The target was the Phage-Barnase-EndoU-ColicinE5/D-RelE like nuclease 2 domain-containing protein from Cyanobacteriota.

Target sequence: MLNVVTSVNGVTIRLTEERWSHILEQHPELEGCQTLILATVESPERVLAGGNGQLIAVQSISEGKWLLVVYREIETQDVIEDGFIVTAFFNKRLRYLEGKKQIWP

Starting minibinder sequence: SRRELRRVYRKLSRLLSKKKKSKEERFATKVISLAFLAKIRDNDSETSAEGFEMAAEMFAEQGETEFAELARELARLAAQ

This is the structural model for those sequences.
Amino acid sequence: MLNVVTSVNGVTIRLTEERWSHILEQHPELEGCQTLILATVESPERVLAGGNGQLIAVQSISEGKWLLVVYREIETQDVIEDGFIVTAFFNKRLRYLEGKKQIWP
Amino acid sequence: SRRELRRVYRKLSRLLSKKKKSKEERFATKVISLAFLAKIRDNDSETSAEGFEMAAEMFAEQGETEFAELARELARLAAQ
Repeated sequence: MLNVVTSVNGVTIRLTEERWSHILEQHPELEGCQTLILATVESPERVLAGGNGQLIAVQSISEGKWLLVVYREIETQDVIEDGFIVTAFFNKRLRYLEGKKQIWP
Repeated sequence: SRRELRRVYRKLSRLLSKKKKSKEERFATKVISLAFLAKIRDNDSETSAEGFEMAAEMFAEQGETEFAELARELARLAAQ
């Protein structure tokens, strides 16, 4: 299974099989959308701060429909930085993003 | 075959590199690249074919009929 991309910060981000299964349990509409989720982390329209160390990659998929991918980047002093996808979902209203700080671009 | 998949992928990649792309087309191009890796690196035919089909829909929505047709051919080849 394809499961790794590079974030806008150059960080390796993983989609584990456990997280993928959890996403499909919560959001079955994402069945078949692994490549969209991964592409959104690597080439988003923007990235926002989501709180609690979470980042939100946002991408327009079609008119009036966006894909939001929540992920984390882990920093340690002496270890190569990496991260993982926490969840993903489609959204028809971007109100969820109101008040969140845009960190990229 | 993987040889045919690579040949069609290279053709589509060359055509895409020649064009100034909208942001939607740039995203679809990323989807093509990841769908290709799903087949070639991970031998994940289902994920690959689904990715190519989604990219084809995006290109068709943008009026890019040739890119869409090539992406559909990639989906077919990846499903083998």

All structures and changes in binding described here were predicted by computation, and none was measured.

The first mutant carried leucine in place of Phe27, a residue of the binder's second helix that lay against the target's Leu36, Ala39, Thr40, Gln59 and Ile61. Computed binding went down sharply, so the starting design remained the template, the best design so far and the basis for the next mutant. Leucine reached only Leu36 and Gln59, which suggested that it was too small to cover this patch as the aromatic ring had.

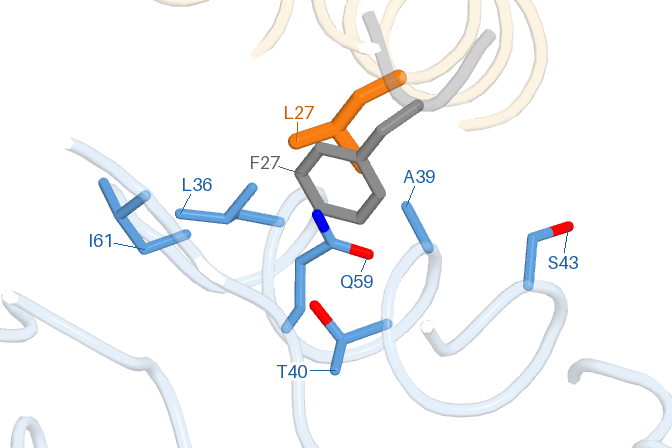
Leucine in place of Phe27, with the old side chain gray, the new one orange and target residues, including Leu36, Gln59 and Ile61, blue. The close-ups each come from a single predicted structure, whose polar contacts are dashed; the discussion ignores those that don't recur across predictions.

Valine was next put in place of both Ala38 and Asp42 in the second helix. Ala38 had touched the target's Leu2, while Asp42 had touched its Met1 and hydrogen-bonded to the Leu2 backbone. The pair sent computed binding far down. The mutant could not be placed reliably on the target, so its contacts offered no explanation. Valine's branching suits helices poorly, but neither swap could be blamed individually.

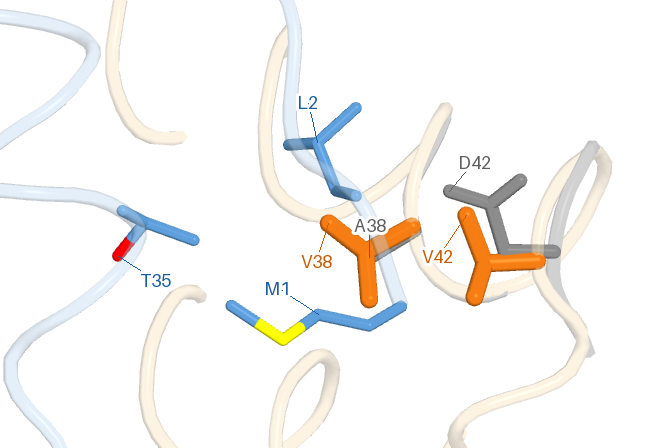
Valines in place of Ala38 and Asp42, laid onto the template's pose near target Met1, Leu2 and Thr35.

Another mutant of the second helix combined arginine in place of Lys23, which had no lasting target contact, with alanine in place of Phe27, which covered the patch around the target's Leu36. Computed binding went down steeply, and no dependable bound arrangement emerged. Loss of the ring was the likelier cause, since even leucine had failed to replace it.

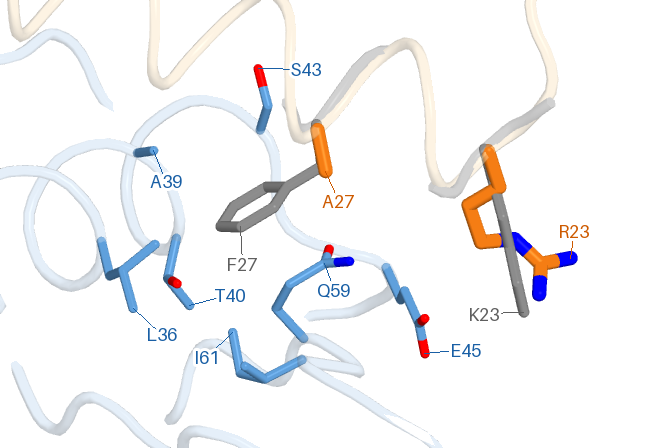
Arginine in place of Lys23 and alanine in place of Phe27, overlaid on the template's pose near target Leu36, Glu45 and Ile61.

Lysine in place of Leu37, in the second helix, was paired with tyrosine in place of Thr47, in the third. Leu37 had grazed the target's Leu2, and Thr47 had rested on its Gln34. Computed binding again went down by a wide margin. Lys37 found no steady partner, while Tyr47 kept Gln34 and hydrogen-bonded through its backbone to the target's Thr35. Elsewhere, binder Lys23 and Glu24 gained contacts with target Glu45 and Ser60, respectively, but binder Lys30 lost its contact with target Ala39 and its salt bridge to Glu42. One or both swaps may have shifted the whole binder.

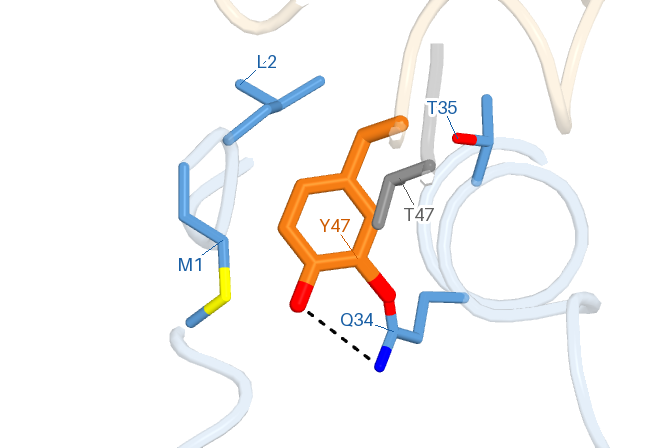
Tyrosine in place of Thr47, near target Gln34 and Thr35.

The next mutant had histidine in place of Asp42, which met the target's Met1 and Leu2, and leucine in place of Met58, a third-helix residue lying on the target's Leu36. Computed binding went up, and this mutant became the template. His42 packed against Met1 and Leu2 and hydrogen-bonded to the Met1 backbone, whereas Leu58 only brushed the target's Leu36 and Ile61. A largely neutral side chain may have suited the hydrophobic Met1 and Leu2 better than a carboxylate, although the two swaps were not separated.

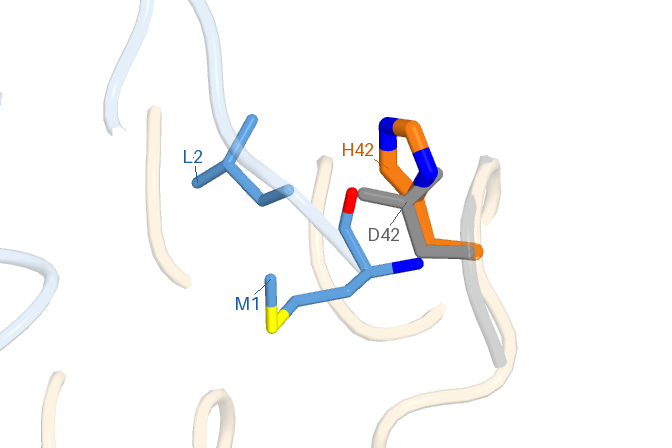
Histidine in place of Asp42, beside target Met1 and Leu2.

Arginine in place of Lys23, which still lacked a steady partner, was then tried alone. Computed binding stayed about level, and the template kept its lysine. Arg23 formed a salt bridge with the target's Glu45 and a hydrogen bond to its Gln59. The cost of taking these polar groups out of water may have offset the new bonds.

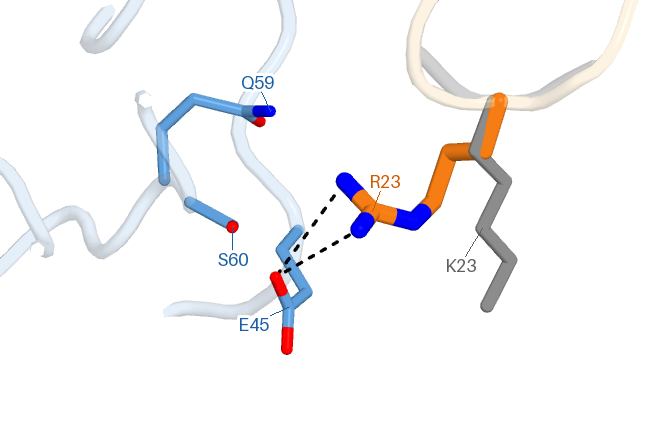
Arginine in place of Lys23, near target Glu45, Gln59 and Ser60.

Arginine in place of Lys30 came together with valine in place of Leu58. From the second helix, Lys30 had touched the target's Ala39 and Ser43 and formed a salt bridge with Glu42, while Leu58 had skimmed target Leu36 and Ile61. Computed binding went down greatly. Arg30 made only faint contacts and no salt bridge, Val58 just reached Ile61, and binder Met54 left target Cys33. New bonds from binder Lys23 and Glu24 to target Glu45 and Ser60 did not compensate. Arginine's broader tip perhaps fitted poorly despite its charge, though valine may have contributed.

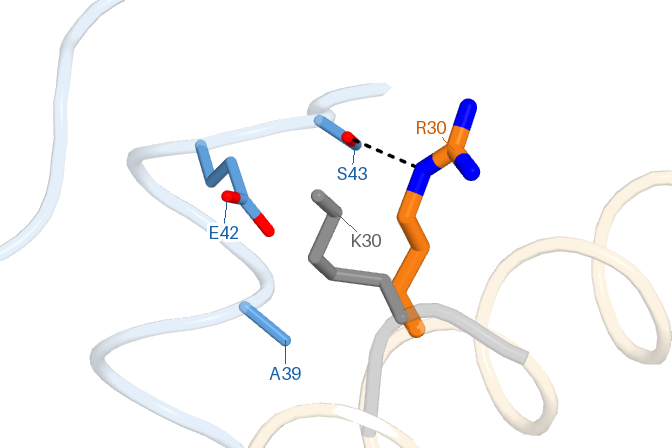
Arginine in place of Lys30, facing target Ala39, Glu42 and Ser43.

In the third helix, asparagine was put in place of Glu50, which sat against the target's Gly32. This swap moved computed binding up and was carried into the template. Asn50 touched the same glycine, so the contacts did not explain the gain. A shorter, uncharged side chain was possibly easier to accommodate against that loop.

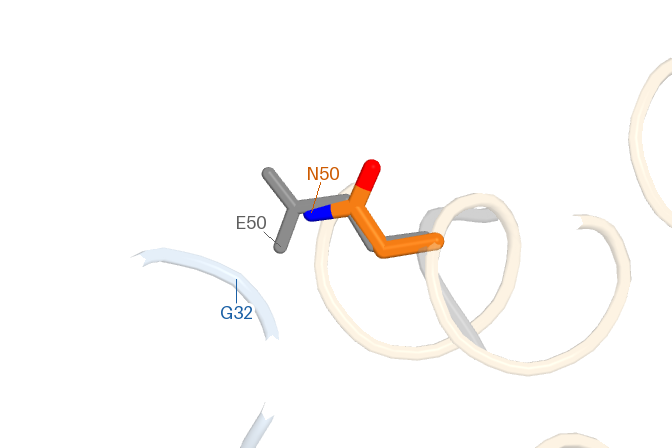
Asparagine in place of Glu50, beside target Gly32.

Methionine in place of Asp44 altered a binder loop position that lightly touched the target's Met1 and Leu2. Computed binding hardly moved, and the swap was not kept. Met44 packed against both residues, binder Leu34 gained contact with Leu2, and binder Asn50 traded its packing on target Gly32 for a hydrogen bond to that residue's backbone. Added packing between a loop and a chain end may have been too mobile to help.

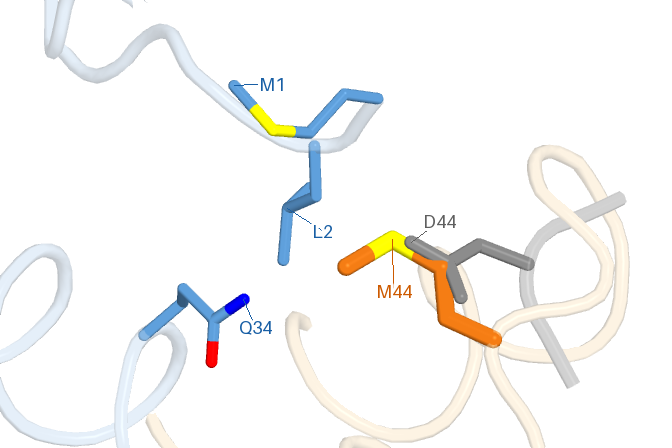
Methionine in place of Asp44, near target Met1, Leu2 and Gln34.

Leucine in place of Phe27 returned, now with histidine in place of Glu61 in the third helix. Phe27 had spanned the patch around the target's Leu36, and Glu61 had grazed its Ile61 and Ser62. Computed binding went down. Leu27 again held only target Leu36 and Gln59, His61 had no stable contact, and binder Lys30 lost target Ser43. Given the earlier result for leucine alone, the missing ring was the probable cause.

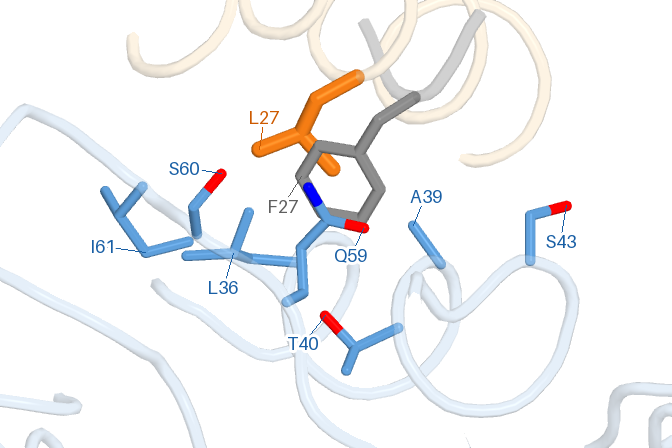
Leucine in place of Phe27, among target Leu36, Ala39, Thr40, Gln59 and Ile61.

A single swap put asparagine in place of Lys30, the partner of the target's Ala39, Glu42 and Ser43. Relative to the template, computed binding went down. Asn30 hydrogen-bonded to Glu42 and Ser43, but the salt bridge and packing disappeared, and binder Phe27 lost target Thr40. A short, neutral amide apparently could not replace lysine's reach and charge.

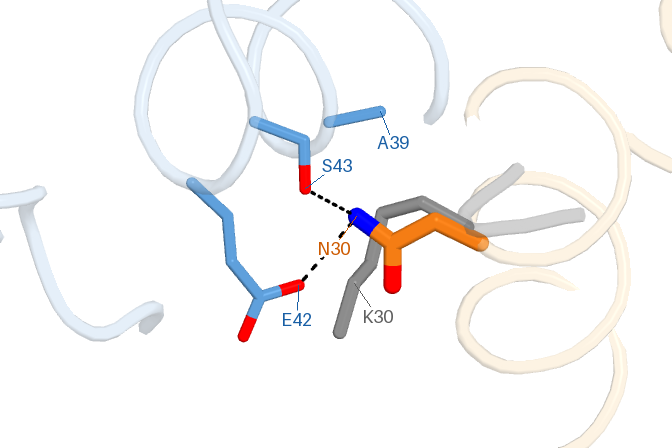
Asparagine in place of Lys30, facing target Ala39, Glu42 and Ser43.

Glutamine was then tried in place of Thr47, which leaned on the target's Gln34. Computed binding went up, making this mutant the new template. Gln47 packed against the target's Leu2 and hydrogen-bonded to its backbone, while Leu2 exchanged contact with binder Ala38 for contact with binder Leu34. Glutamine's extra length probably let its amide reach a backbone group that threonine could not.

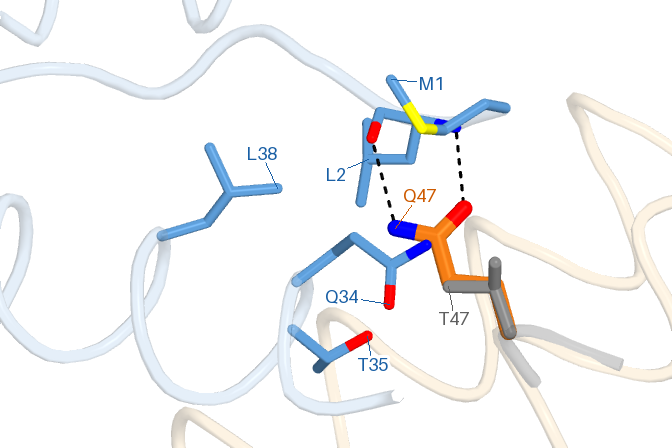
Glutamine in place of Thr47, near target Leu2, Gln34 and Thr35.

Glutamate in place of Leu34 changed a second-helix residue nestled among the target's Leu2, Val5, Leu38 and Ala39. Computed binding went down heavily. Glu34 touched the target's Thr35 instead and lay close to its like-charged Glu42. Binder Gln47 gained target Gln34, but binder Phe27 and Leu58 lost target Ile61, and binder Lys30 lost target Ser43. Lost hydrophobic packing and charge repulsion probably acted together.

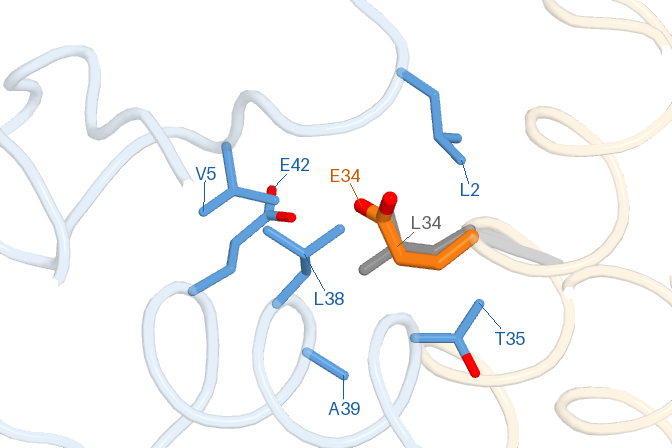
Glutamate in place of Leu34, among target Leu2, Val5, Thr35, Leu38, Ala39 and Glu42.

Serine was put in place of Gln47, which held the target's Leu2 through packing and a hydrogen bond. This took computed binding a long way down. Ser47 hydrogen-bonded to target Gln34 and, through its backbone, to Thr35, but did not reach Leu2. Binder Asp44 and Leu58 also lost target Met1 and Ile61, respectively. The partner in a hydrogen bond seemed to matter more here than simply forming one.

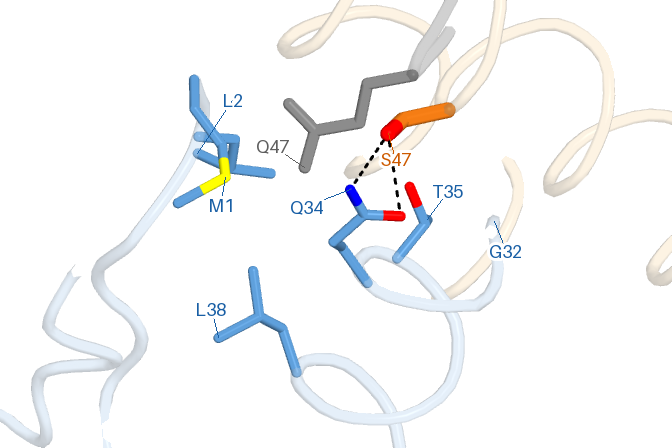
Serine in place of Gln47, near target Leu2, Gln34 and Thr35.

Another mutant had glycine in place of His42, which lay against the target's Met1 and Leu2. Computed binding was essentially unchanged, so histidine stayed. Gly42 made a backbone-to-backbone hydrogen bond with Met1, while binder Leu37 and Gln47 picked up target Leu2 and Gln34, respectively. The ring thus appeared dispensable, and any earlier benefit at this position may have come from removing aspartate.

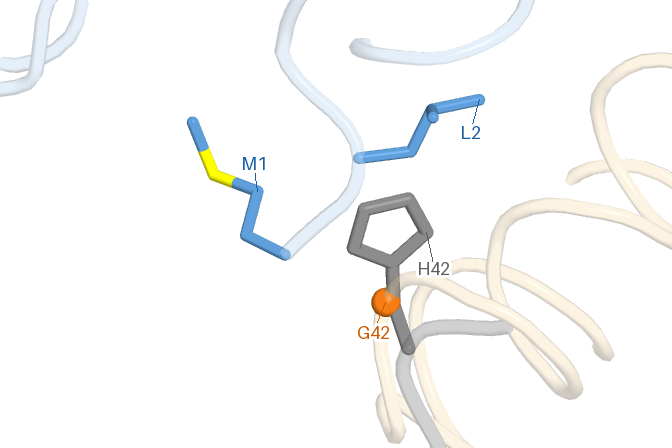
Glycine in place of His42, beside target Met1 and Leu2.

Arginine in place of Lys23 was revisited on this template, where the lysine just reached the target's Glu45. Computed binding held steady, and the swap was left out. Arg23 made fuller contact with Glu45, but this position was probably too peripheral to contribute much.

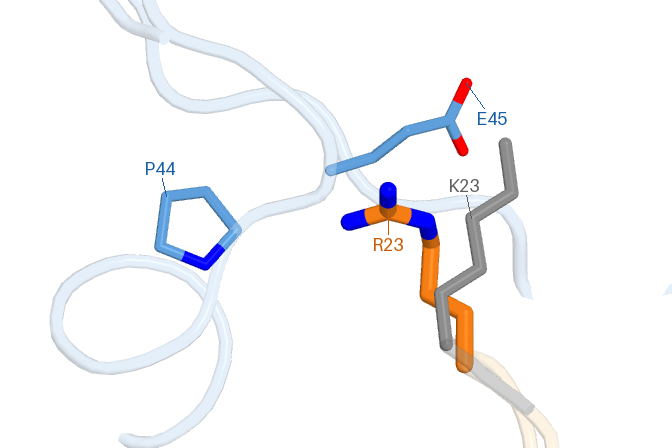
Arginine in place of Lys23, near target Pro44 and Glu45.

Histidine in place of Phe27 was combined with arginine in place of Lys30. Phe27 had covered the patch between the target's Leu36 and Ile61, and Lys30 had engaged its Ala39, Glu42 and Ser43. Computed binding went down sharply. His27 kept target Leu36, Ala39 and Gln59 and hydrogen-bonded to Thr40, but lost Ile61. Arg30 retained the salt bridge without lysine's packing. Polar bonds seemingly could not make up for the poorer fit, although each swap's share was unknown.

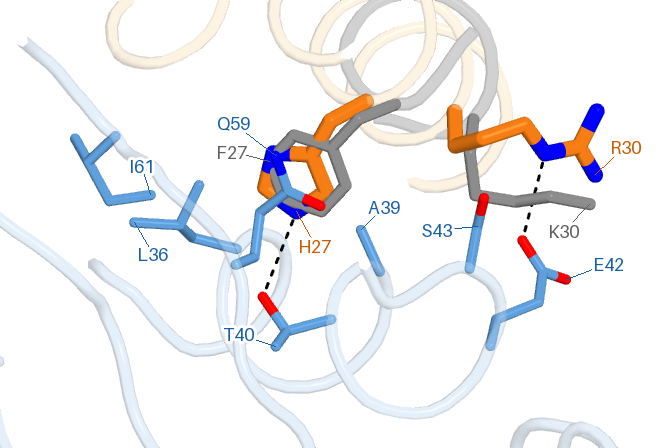
Histidine in place of Phe27 and arginine in place of Lys30, near target Leu36, Thr40, Glu42 and Ile61.

The best design overall carried histidine in place of Asp42, glutamine in place of Thr47, asparagine in place of Glu50 and leucine in place of Met58. Its computed binding had gone far up from the start, and its interface was predicted with confidence.

Final sequence: SRRELRRVYRKLSRLLSKKKKSKEERFATKVISLAFLAKIRHNDSEQSANGFEMAAELFAEQGETEFAELARELARLAAQ

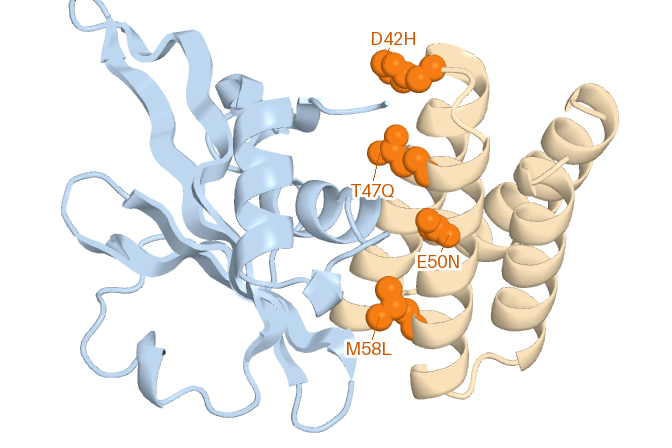
The final complex, with the target pale blue, the binder pale orange and the side chains that differ from the start shown as orange spheres.

The predictions favored a binder anchored by its second helix. Phe27 spread a large nonpolar ring over the target's Leu36, Ala39, Thr40, Gln59 and Ile61. Binder Leu34 filled the hydrophobic site formed by target Leu2, Val5, Leu38 and Ala39, and binder Lys30 supplied both packing and a positive charge for target Glu42. In the third helix, the predictions preferred glutamine at position 47, long enough to reach the backbone of target Leu2, and neutral asparagine over glutamate at position 50, beside target Gly32. Binder Met54, never varied, covered target Cys33 and Leu36. Histidine and glycine served about equally at binder position 42, and the contribution of Leu58, against target Ile61, was not isolated.

The binder changes to avoid, by these predictions, were smaller or more polar residues at position 27, replacements for Lys30, a negative charge at position 34 and serine at position 47. Extra contacts from binder positions 23 and 44 brought no clear gain in computed binding.